# Mutating an antibody Fv against a MerR family regulator

The target, a MerR family transcriptional regulator from Actinomycetes (possibly a single domain): MADSPNPADARLAIGEVAHLFGVTVGTVRSWERAGRISATRTPGGQRRFRRGDVEALLAQSAEASA

The starting antibody Fv: VH: QVQLQQPGAELVKPGASVKLSCKASGYSSTRSNSNWVKQRPGQGLEWIGNIFRYLELAHYNEKFKNKATLTVDTSSSTAYMQLSSLTSDDSAVYYCANGSKGSFYWGQGTLVTVSA VL: DIVMTQAAPSVPVTPGESVSISCRSSKSQYYYYYKNLLYWFLQRPGQSPQLLIYRVSNRFSGVPDRFSGSGSGTAFTLRISRVEAEDVGVYYCLQAGHKSSTFGAGTKLELK

In silico complex, binder last:
Amino acid sequence: MADSPNPADARLAIGEVAHLFGVTVGTVRSWERAGRISATRTPGGQRRFRRGDVEALLAQSAEASA
Amino acid sequence: QVQLQQPGAELVKPGASVKLSCKASGYSSTRSNSNWVKQRPGQGLEWIGNIFRYLELAHYNEKFKNKATLTVDTSSSTAYMQLSSLTSDDSAVYYCANGSKGSFYWGQGTLVTVSA
Amino acid sequence: DIVMTQAAPSVPVTPGESVSISCRSSKSQYYYYYKNLLYWFLQRPGQSPQLLIYRVSNRFSGVPDRFSGSGSGTAFTLRISRVEAEDVGVYYCLQAGHKSSTFGAGTKLELK
């Protein structure tokens, strides 16, 4: 599944985002509350993050880009 | 262009700590990261770690995770590295290096001398 | 962790010659939207390093066009055509990653 669809539009759960950055779920939640990363909500209220947005931030954290 | 200002030298005693600063002047994005790099006399470059200002997210070379602590001041475009429990092995030049859009700018380095 | 290998610790050159400096990584460093954060720096004697090439092949502003970068996967090359005396110094590659970055050990370019 991972190599066929447009991976930028995949949605990640908060635990997956925390894993990618090497931080706690609480840290990701605090980023979202501060507007530093955006999430949508499922009908059950769970945060979902666009993979493309997450990977852009990961790249910025590794690269000196503005 | 971005310029990075570092103190020229720090003389410290063994066992002490030192906090090195790296202040960006000119245009500076919160989406940049500040890298810290060690160079002993006559030796190559060692990456210590970086800190991504926008998320206040630091990552460390495993070798330095118990030596260095990276922080940023979000209001002043200044990054900091604290080096703890200094020994003569910590005597080196320490560079900071920041990015802006497809770039990687270096400070002039701070010479840390741990006095014998 | 990635190991970056610059196999040649030094490369002697005659001014006007062209030279290539190699850098190899122990594994490919990709994630979905950023293929290769491979940089080249020059450190001239007594100076701080300066950026030459970013993202494998992009020349930084003000860097002469006799410097070019290429490569993919795990193998990368910095080419310097028509070497000049001011090009002497140590060349480092850096592989940036999302949790760590690694410098090569450096390749010293020196005049014969």
């Amino acid at each position: 599944m991972a190599d066929s669809p447009n991976p930028a539009d995949a949605r990640l759960a908060i635990g997956e985002v925390a894993h990618l950055f090497g931080v706690t779920v609480g840290t990701v939640r605090s980023w979202e509350r501060a507007g530093r990363i955006s999430a949508t909500r499922t009908p059950g209220g769970q945060r979902r993050f666009r993979r493309g947005d997450v990977e852009a931030l990961l790249a910025q954290s590794a690269e000196a880009s503005a | 262009q971005v310029q990075l200002q570092q103190p020229g030298a720090e003389l410290v005693k063994p066992g002490a700590s030192v906090k090195l600063s790296c202040k960006a002047s000119g245009y500076s994005s919160t989406r940049s990261n500040s890298n810290w790099v060690k160079q002993r006399p006559g030796q190559g470059l060692e990456w210590i770690g970086n800190i991504f200002r926008y998320l206040e997210l630091a990552h460390y070379n495993e070798k330095f995770k118990n030596k260095a602590t990276l922080t940023v001041d979000t209001s002043s475009s200044t990054a900091y590295m604290q080096l703890s429990s200094l020994t003569s092995d910590d005597s080196a030049v320490y560079y900071c290096a920041n990015g802006s859009k497809g770039s990687f700018y270096w400070g002039q380095g701070t010479l840390v001398t741990v006095s014998a | 962790d990635i190991v970056m290998t610059q196999a040649a610790p030094s490369v002697p050159v005659t001014p006007g010659e062209s030279v290539s400096i190699s850098c190899r990584s122990s594994k490919s460093q990709y994630y979905y939207y950023y293929k290769n954060l491979l940089y080249w720096f020059l450190q001239r004697p007594g100076q701080s390093p300066q950026l030459l090439i970013y993202r494998v092949s992009n020349r930084f502003s003000g860097v002469p066009d006799r410097f070019s970068g290429s490569g993919s996967g795990t193998a990368f090359t910095l080419r310097i055509s028509r070497v000049e005396a001011e090009d002497v110094g140590v060349y480092y590659c850096l592989q940036a990653g999302h949790k760590s970055s690694t410098f090569g050990a450096g390749t010293k370019l020196e005049l014969k």

Structures are computed, and every binding verdict is a prediction from a modelled interface, not a measurement. Numbering is sequential along each chain.

The site spans helical target residues, including F21, W31 and L57 to A62, and loop residues such as R36 and E63. Initially, heavy-chain F52, Y54, L55 and L57 in CDR-H2 cover the largely hydrophobic surface around target F21, W31 and L57. Heavy-chain R31 and N33 supply hydrogen bonds around target Q60, while the light chain reaches target R51, E55, A62 and E63.

## Trial 1

Is heavy-chain G99R/G102A likely to harm binding? Yes, it is predicted to be harmful, so the starting design remains the current lead.

Heavy-chain G99 only grazes target A64, whereas arginine forms a salt bridge with target E63 and hydrogen-bonds to the backbone of E63 and S65. Heavy-chain position 102 makes no lasting contact either way. However, the pose shifts and light-chain R55 loses its own salt bridge to E63. The new contacts may come at the expense of a better arrangement.

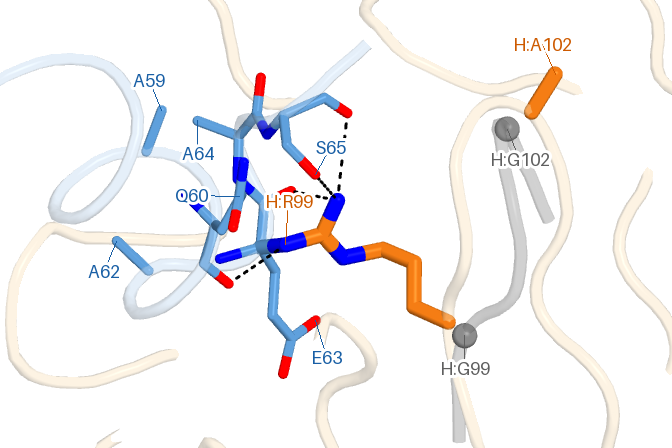
Heavy-chain G99R/G102A near target E63, A64 and S65, with old side chains gray, new ones orange and target residues blue. Each close-up shows one of several predicted models, with close polar atoms joined by dashes; a bond that most other predictions lack is treated as absent in the text.

## Trial 2

Could light-chain Y39E be a favourable change? No, the prediction is strongly unfavourable.

The tyrosine lies at the fringe of target E63 and A64, and the mutant cannot be placed reliably on the target. Repulsion between the new carboxylate and E63 is a plausible cause, as is losing the aromatic ring.

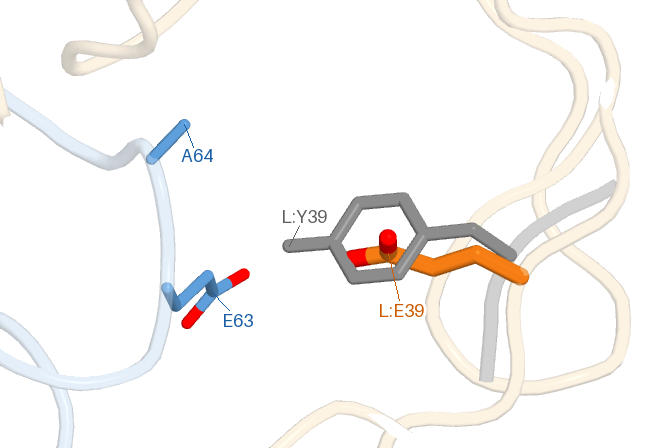
Light-chain Y39E, overlaid on the earlier pose, beside target E63 and A64.

## Trial 3

Is heavy-chain F52L/Y54S with light-chain Y31R expected to increase affinity? No, a decrease is expected.

Leucine at heavy-chain 52 keeps target Q60 and S61 but misses target L57. Serine at heavy-chain 54 hydrogen-bonds to target R36 through its own backbone, but lacks the tyrosine's packing against target R36 and L57. Light-chain position 31 stays disengaged. Contacts gained elsewhere apparently fail to make up for the missing rings.

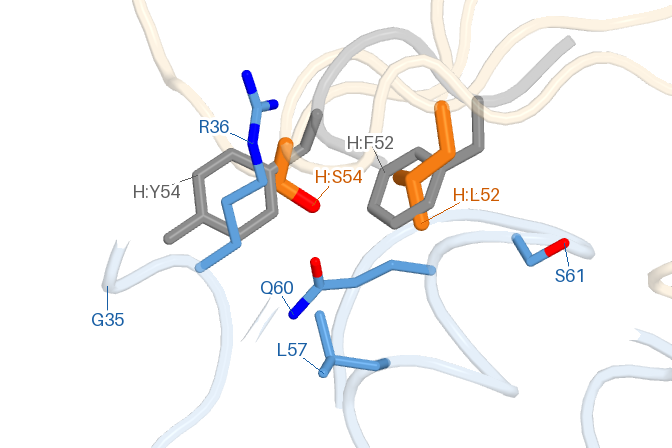
Heavy-chain F52L/Y54S near target R36, L57, Q60 and S61.

## Trial 4

What happens to binding with heavy-chain L57Q? It is predicted to weaken.

The leucine rests against target F21 and W31. Glutamine keeps W31 but trades F21 for target V23. A polar amide probably suits this aromatic patch less well than a hydrocarbon side chain does.

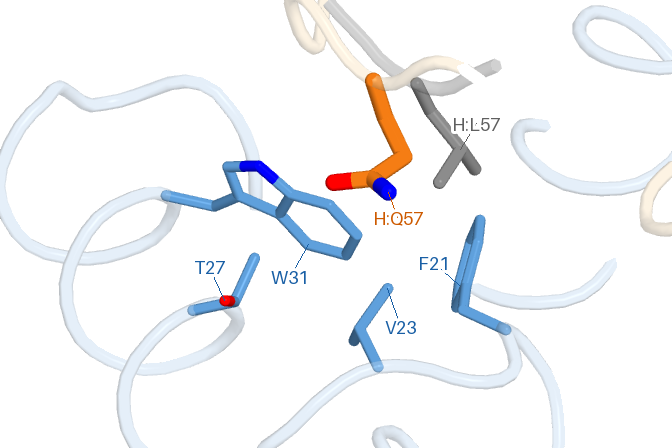
Heavy-chain L57Q near target F21, V23 and W31.

## Trial 5

Is heavy-chain F52N/Y54F likely to hurt binding? Yes, the predicted harm is large.

In the current lead, heavy-chain F52 lies against target L57, Q60 and S61, and heavy-chain Y54 hydrogen-bonds to the backbone of target R36. The mutations remove the former's ring and the latter's hydroxyl, and no dependable pose emerges. Either loss could be responsible.

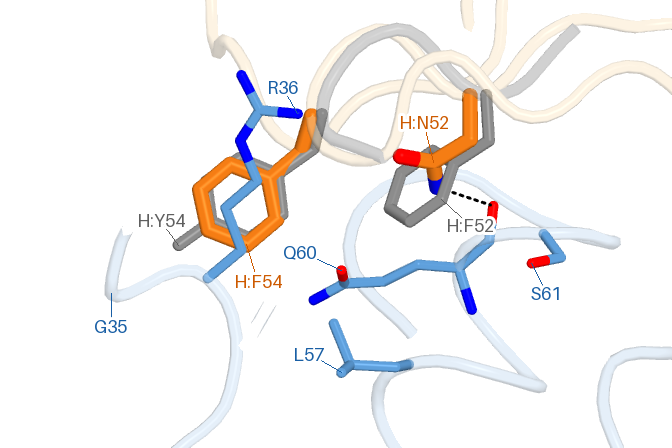
Heavy-chain F52N/Y54F near target R36, L57, Q60 and S61.

## Trial 6

Would heavy-chain G99S with light-chain K99R favour binding? Yes, it is predicted to be favourable and becomes the current lead.

Heavy-chain S99 loses glycine's faint touch on target A64 and has no stable partner. Light-chain R99 brushes target H19 and L20 as well as F21 and G22, which lysine already reaches. Heavy-chain K101 gains packing against target S65. Arginine's longer reach may help, but these modest changes single out neither mutation.

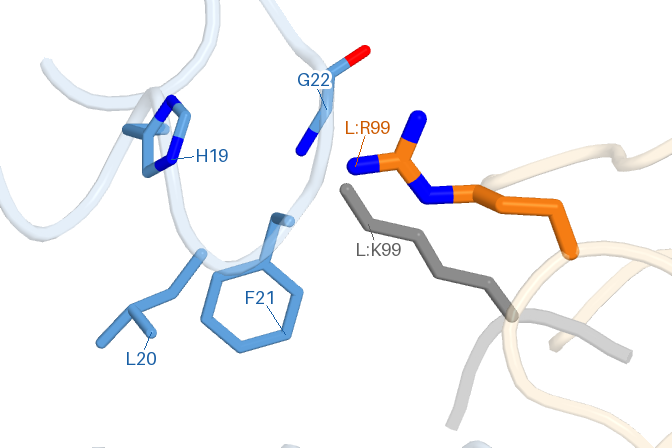
Light-chain K99R beside target H19, L20, F21 and G22.

## Trial 7

Should we expect higher affinity from heavy-chain L55W/S100V with light-chain L37F? No, a large decrease is expected.

Heavy-chain L55 nestles against target F21 and W31, its backbone hydrogen-bonding to W31. Light-chain L37 meets target A62 and E63, and heavy-chain S100 skims target E63 and A64. Every replacement is bulkier, so crowding is plausible, although the mutant's placement is too uncertain to show it.

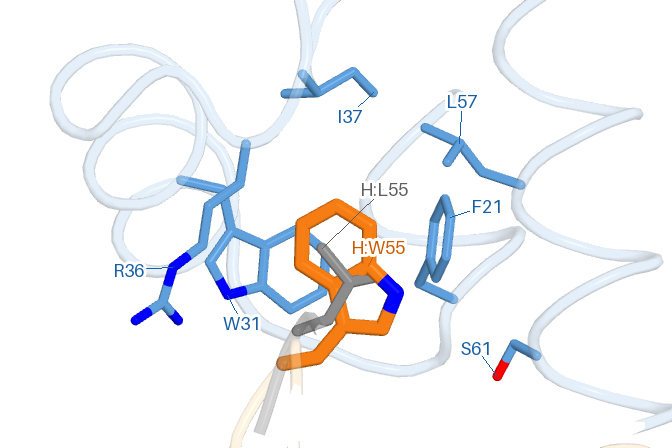
Heavy-chain L55W near target F21, W31 and R36.

## Trial 8

How does binding respond to heavy-chain F52L/L55S with light-chain Y33H? It becomes much weaker in the prediction.

The original residues all provide packing: heavy-chain F52 against target Q60 and S61, heavy-chain L55 against target F21 and W31, and light-chain Y33 against target E55. The mutant has no convincing pose, perhaps because its smaller side chains give up too much nonpolar surface.

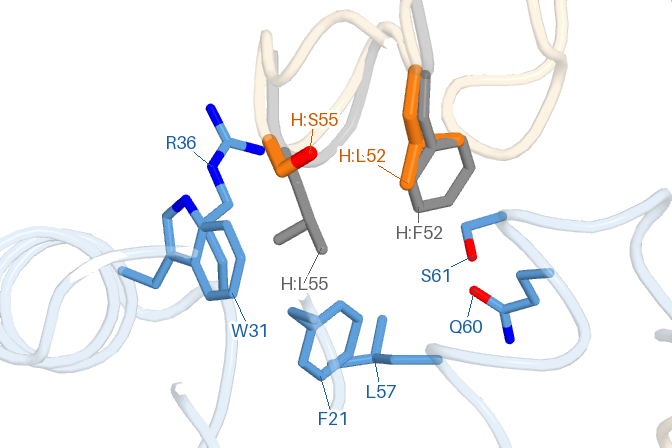
Heavy-chain F52L/L55S, overlaid on the earlier pose, near target F21, W31, Q60 and S61.

## Trial 9

Is heavy-chain F52Y/L55I with light-chain L37P likely to damage binding? Yes, severe damage is predicted.

The same heavy-chain contacts are at stake, along with those of light-chain L37 to target A62 and E63. Tyrosine adds a hydroxyl, isoleucine moves a branch nearer the backbone, and proline constrains the loop. Any could spoil the fit, and there is no trustworthy pose to tell them apart.

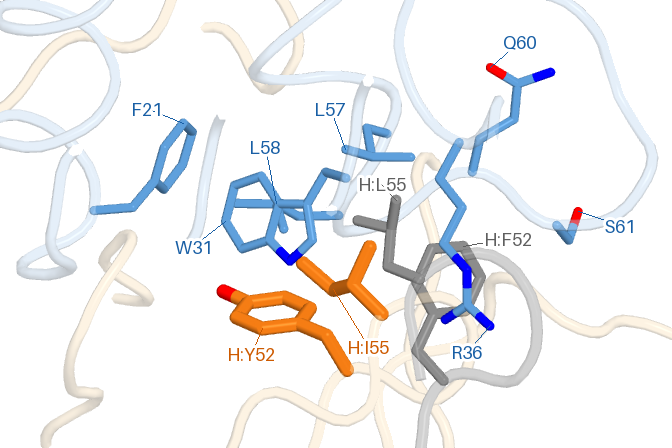
Heavy-chain F52Y/L55I near target F21, W31, L57 and S61.

## Trial 10

Is heavy-chain R31K with light-chain Y34D/L37V a favourable change? Yes, predicted binding improves, and these mutations join the current lead.

Heavy-chain K31 still lies against target Q60, without arginine's hydrogen bond. Light-chain V37 meets target E63 and A64 rather than A62 and E63, while light-chain position 34 has no lasting contact before or after. Heavy-chain N33 gains a hydrogen bond to E63. A better fit around this target loop may explain the gain, but no mutation earns individual credit.

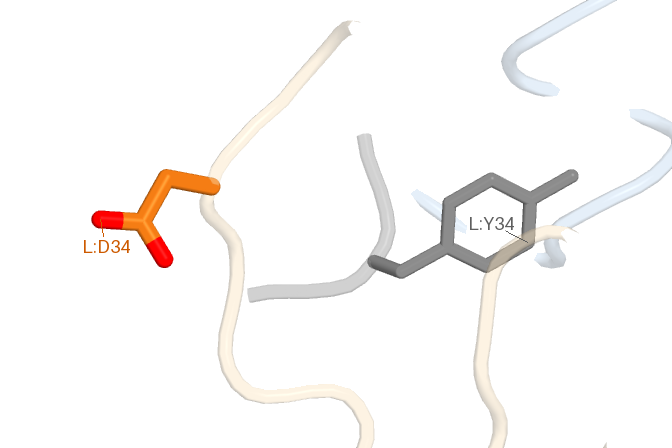
Light-chain Y34D, with the earlier binder overlaid on the variant's pose and no target residue close enough to draw.

## Trial 11

Is heavy-chain F52L/S99G expected to raise affinity? No, a steep fall is expected.

Heavy-chain S99 now hydrogen-bonds to target E63, and reverting to glycine removes its hydroxyl. Heavy-chain F52 also loses the ring that covers target L57, Q60 and S61. Both losses may contribute, though the mutant cannot be positioned with confidence.

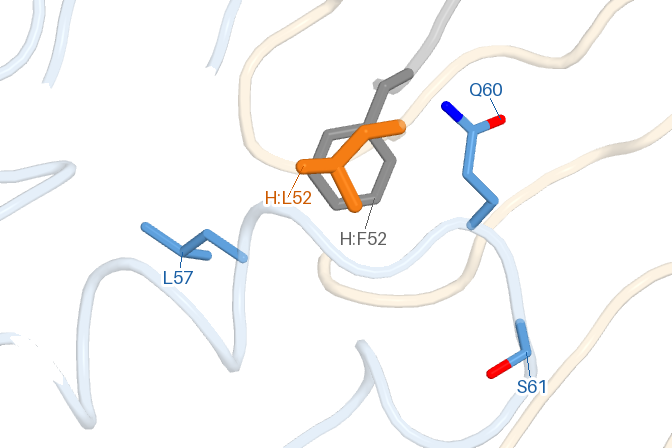
Heavy-chain F52L near target L57, Q60 and S61.

## Trial 12

What happens with heavy-chain E56I and light-chain K35G? Predicted binding gets much weaker.

Neither position holds a persistent target contact, before or after. Heavy-chain N33 loses its hydrogen bond to target E63, which suggests an indirect effect on loop shape, but the contacts do not explain so large a drop.

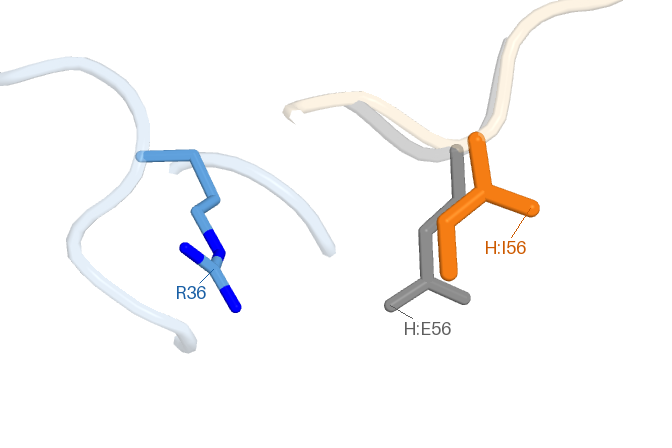
Heavy-chain E56I near target R36.

## Trial 13

Is heavy-chain F52L alone likely to be harmful? Yes, it is predicted to be very harmful.

Replacing the ring that spans target L57, Q60 and S61 is enough to leave the current lead without a reliable pose. Leucine is also hydrophobic, so phenylalanine's size and flat shape probably matter. Context may count too, since the combination in trial 3 retains a pose with this leucine.

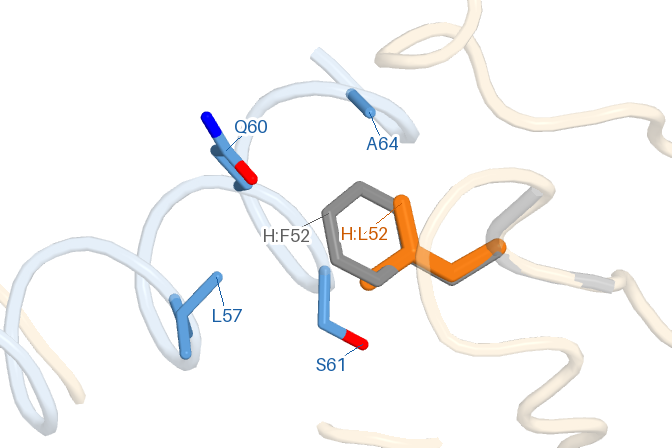
Heavy-chain F52L near target L57, Q60, S61 and A64.

## Trial 14

Would heavy-chain N33D be favourable for binding? No, it is predicted to be highly unfavourable.

The asparagine hydrogen-bonds to target E63 and the backbone of target S61. Aspartate is similar in size, but lacks the amide donor and brings negative charge toward E63. That mismatch probably explains why no credible pose is found.

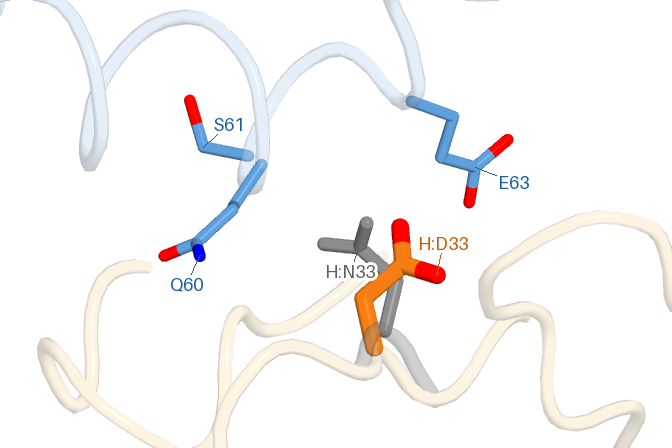
Heavy-chain N33D, overlaid on the earlier pose, near target Q60, S61 and E63.

## Trial 15

Is heavy-chain K101S expected to increase affinity? Yes, an increase is expected, and this becomes the current lead.

The lysine only brushes target E63 and S65, whereas serine settles against E63. Some contacts disappear elsewhere, including that of heavy-chain L57 with target F21. A compact side chain seems to fit here better than a long, flexible one, even one of complementary charge.

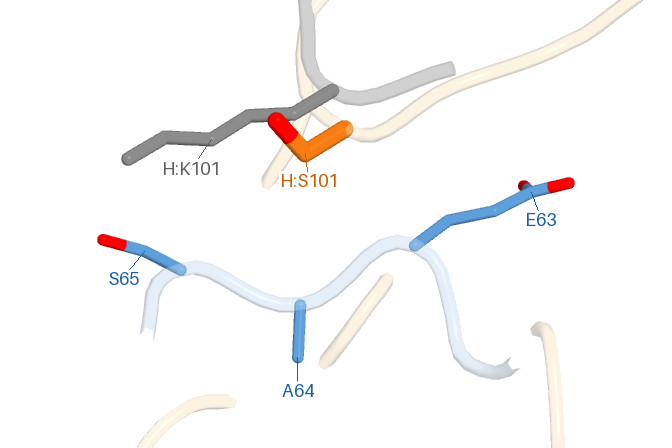
Heavy-chain K101S near target E63, A64 and S65.

## What this target wants from a binder

The best design comes from trial 15 and is predicted to bind far better than the start. It carries heavy-chain R31K/G99S/K101S and light-chain Y34D/L37V/K99R.

Its sequence: VH: QVQLQQPGAELVKPGASVKLSCKASGYSSTKSNSNWVKQRPGQGLEWIGNIFRYLELAHYNEKFKNKATLTVDTSSSTAYMQLSSLTSDDSAVYYCANSSSGSFYWGQGTLVTVSA VL: DIVMTQAAPSVPVTPGESVSISCRSSKSQYYYYDKNVLYWFLQRPGQSPQLLIYRVSNRFSGVPDRFSGSGSGTAFTLRISRVEAEDVGVYYCLQAGHRSSTFGAGTKLELK

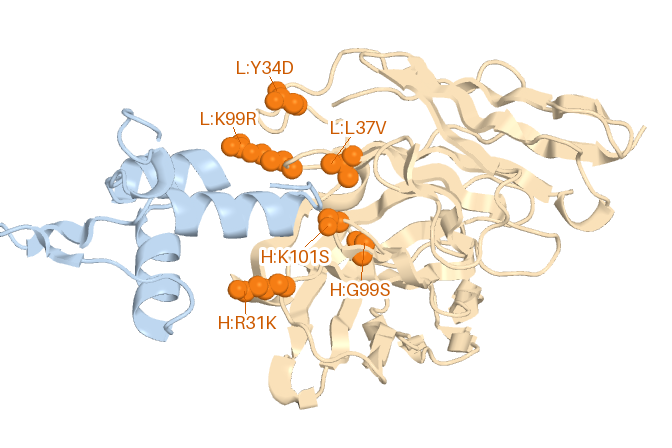
The final complex, with the target pale blue, the binder pale orange and side chains that differ from the start as orange spheres.

The predictions favour an aromatic and hydrophobic CDR-H2: heavy-chain F52 against target Q60 and S61, heavy-chain Y54 against target R36 and L57, and heavy-chain L55 and L57 against target W31. Single mutations support heavy-chain F52 and L57, while the case for Y54 and L55 rests on combinations.

Around target E63, they favour neutral partners. Heavy-chain N33 and S99 and light-chain Y39 hydrogen-bond to it in the final model, with the small heavy-chain S101 and light-chain V37 packed alongside. Elsewhere, light-chain R99 hydrogen-bonds to the backbone of target H19.

The predictions argue against acidic residues facing E63, leucine at heavy-chain 52 and polar replacements over target F21 and W31. They also caution against assuming that loop residues without target contacts are free to change.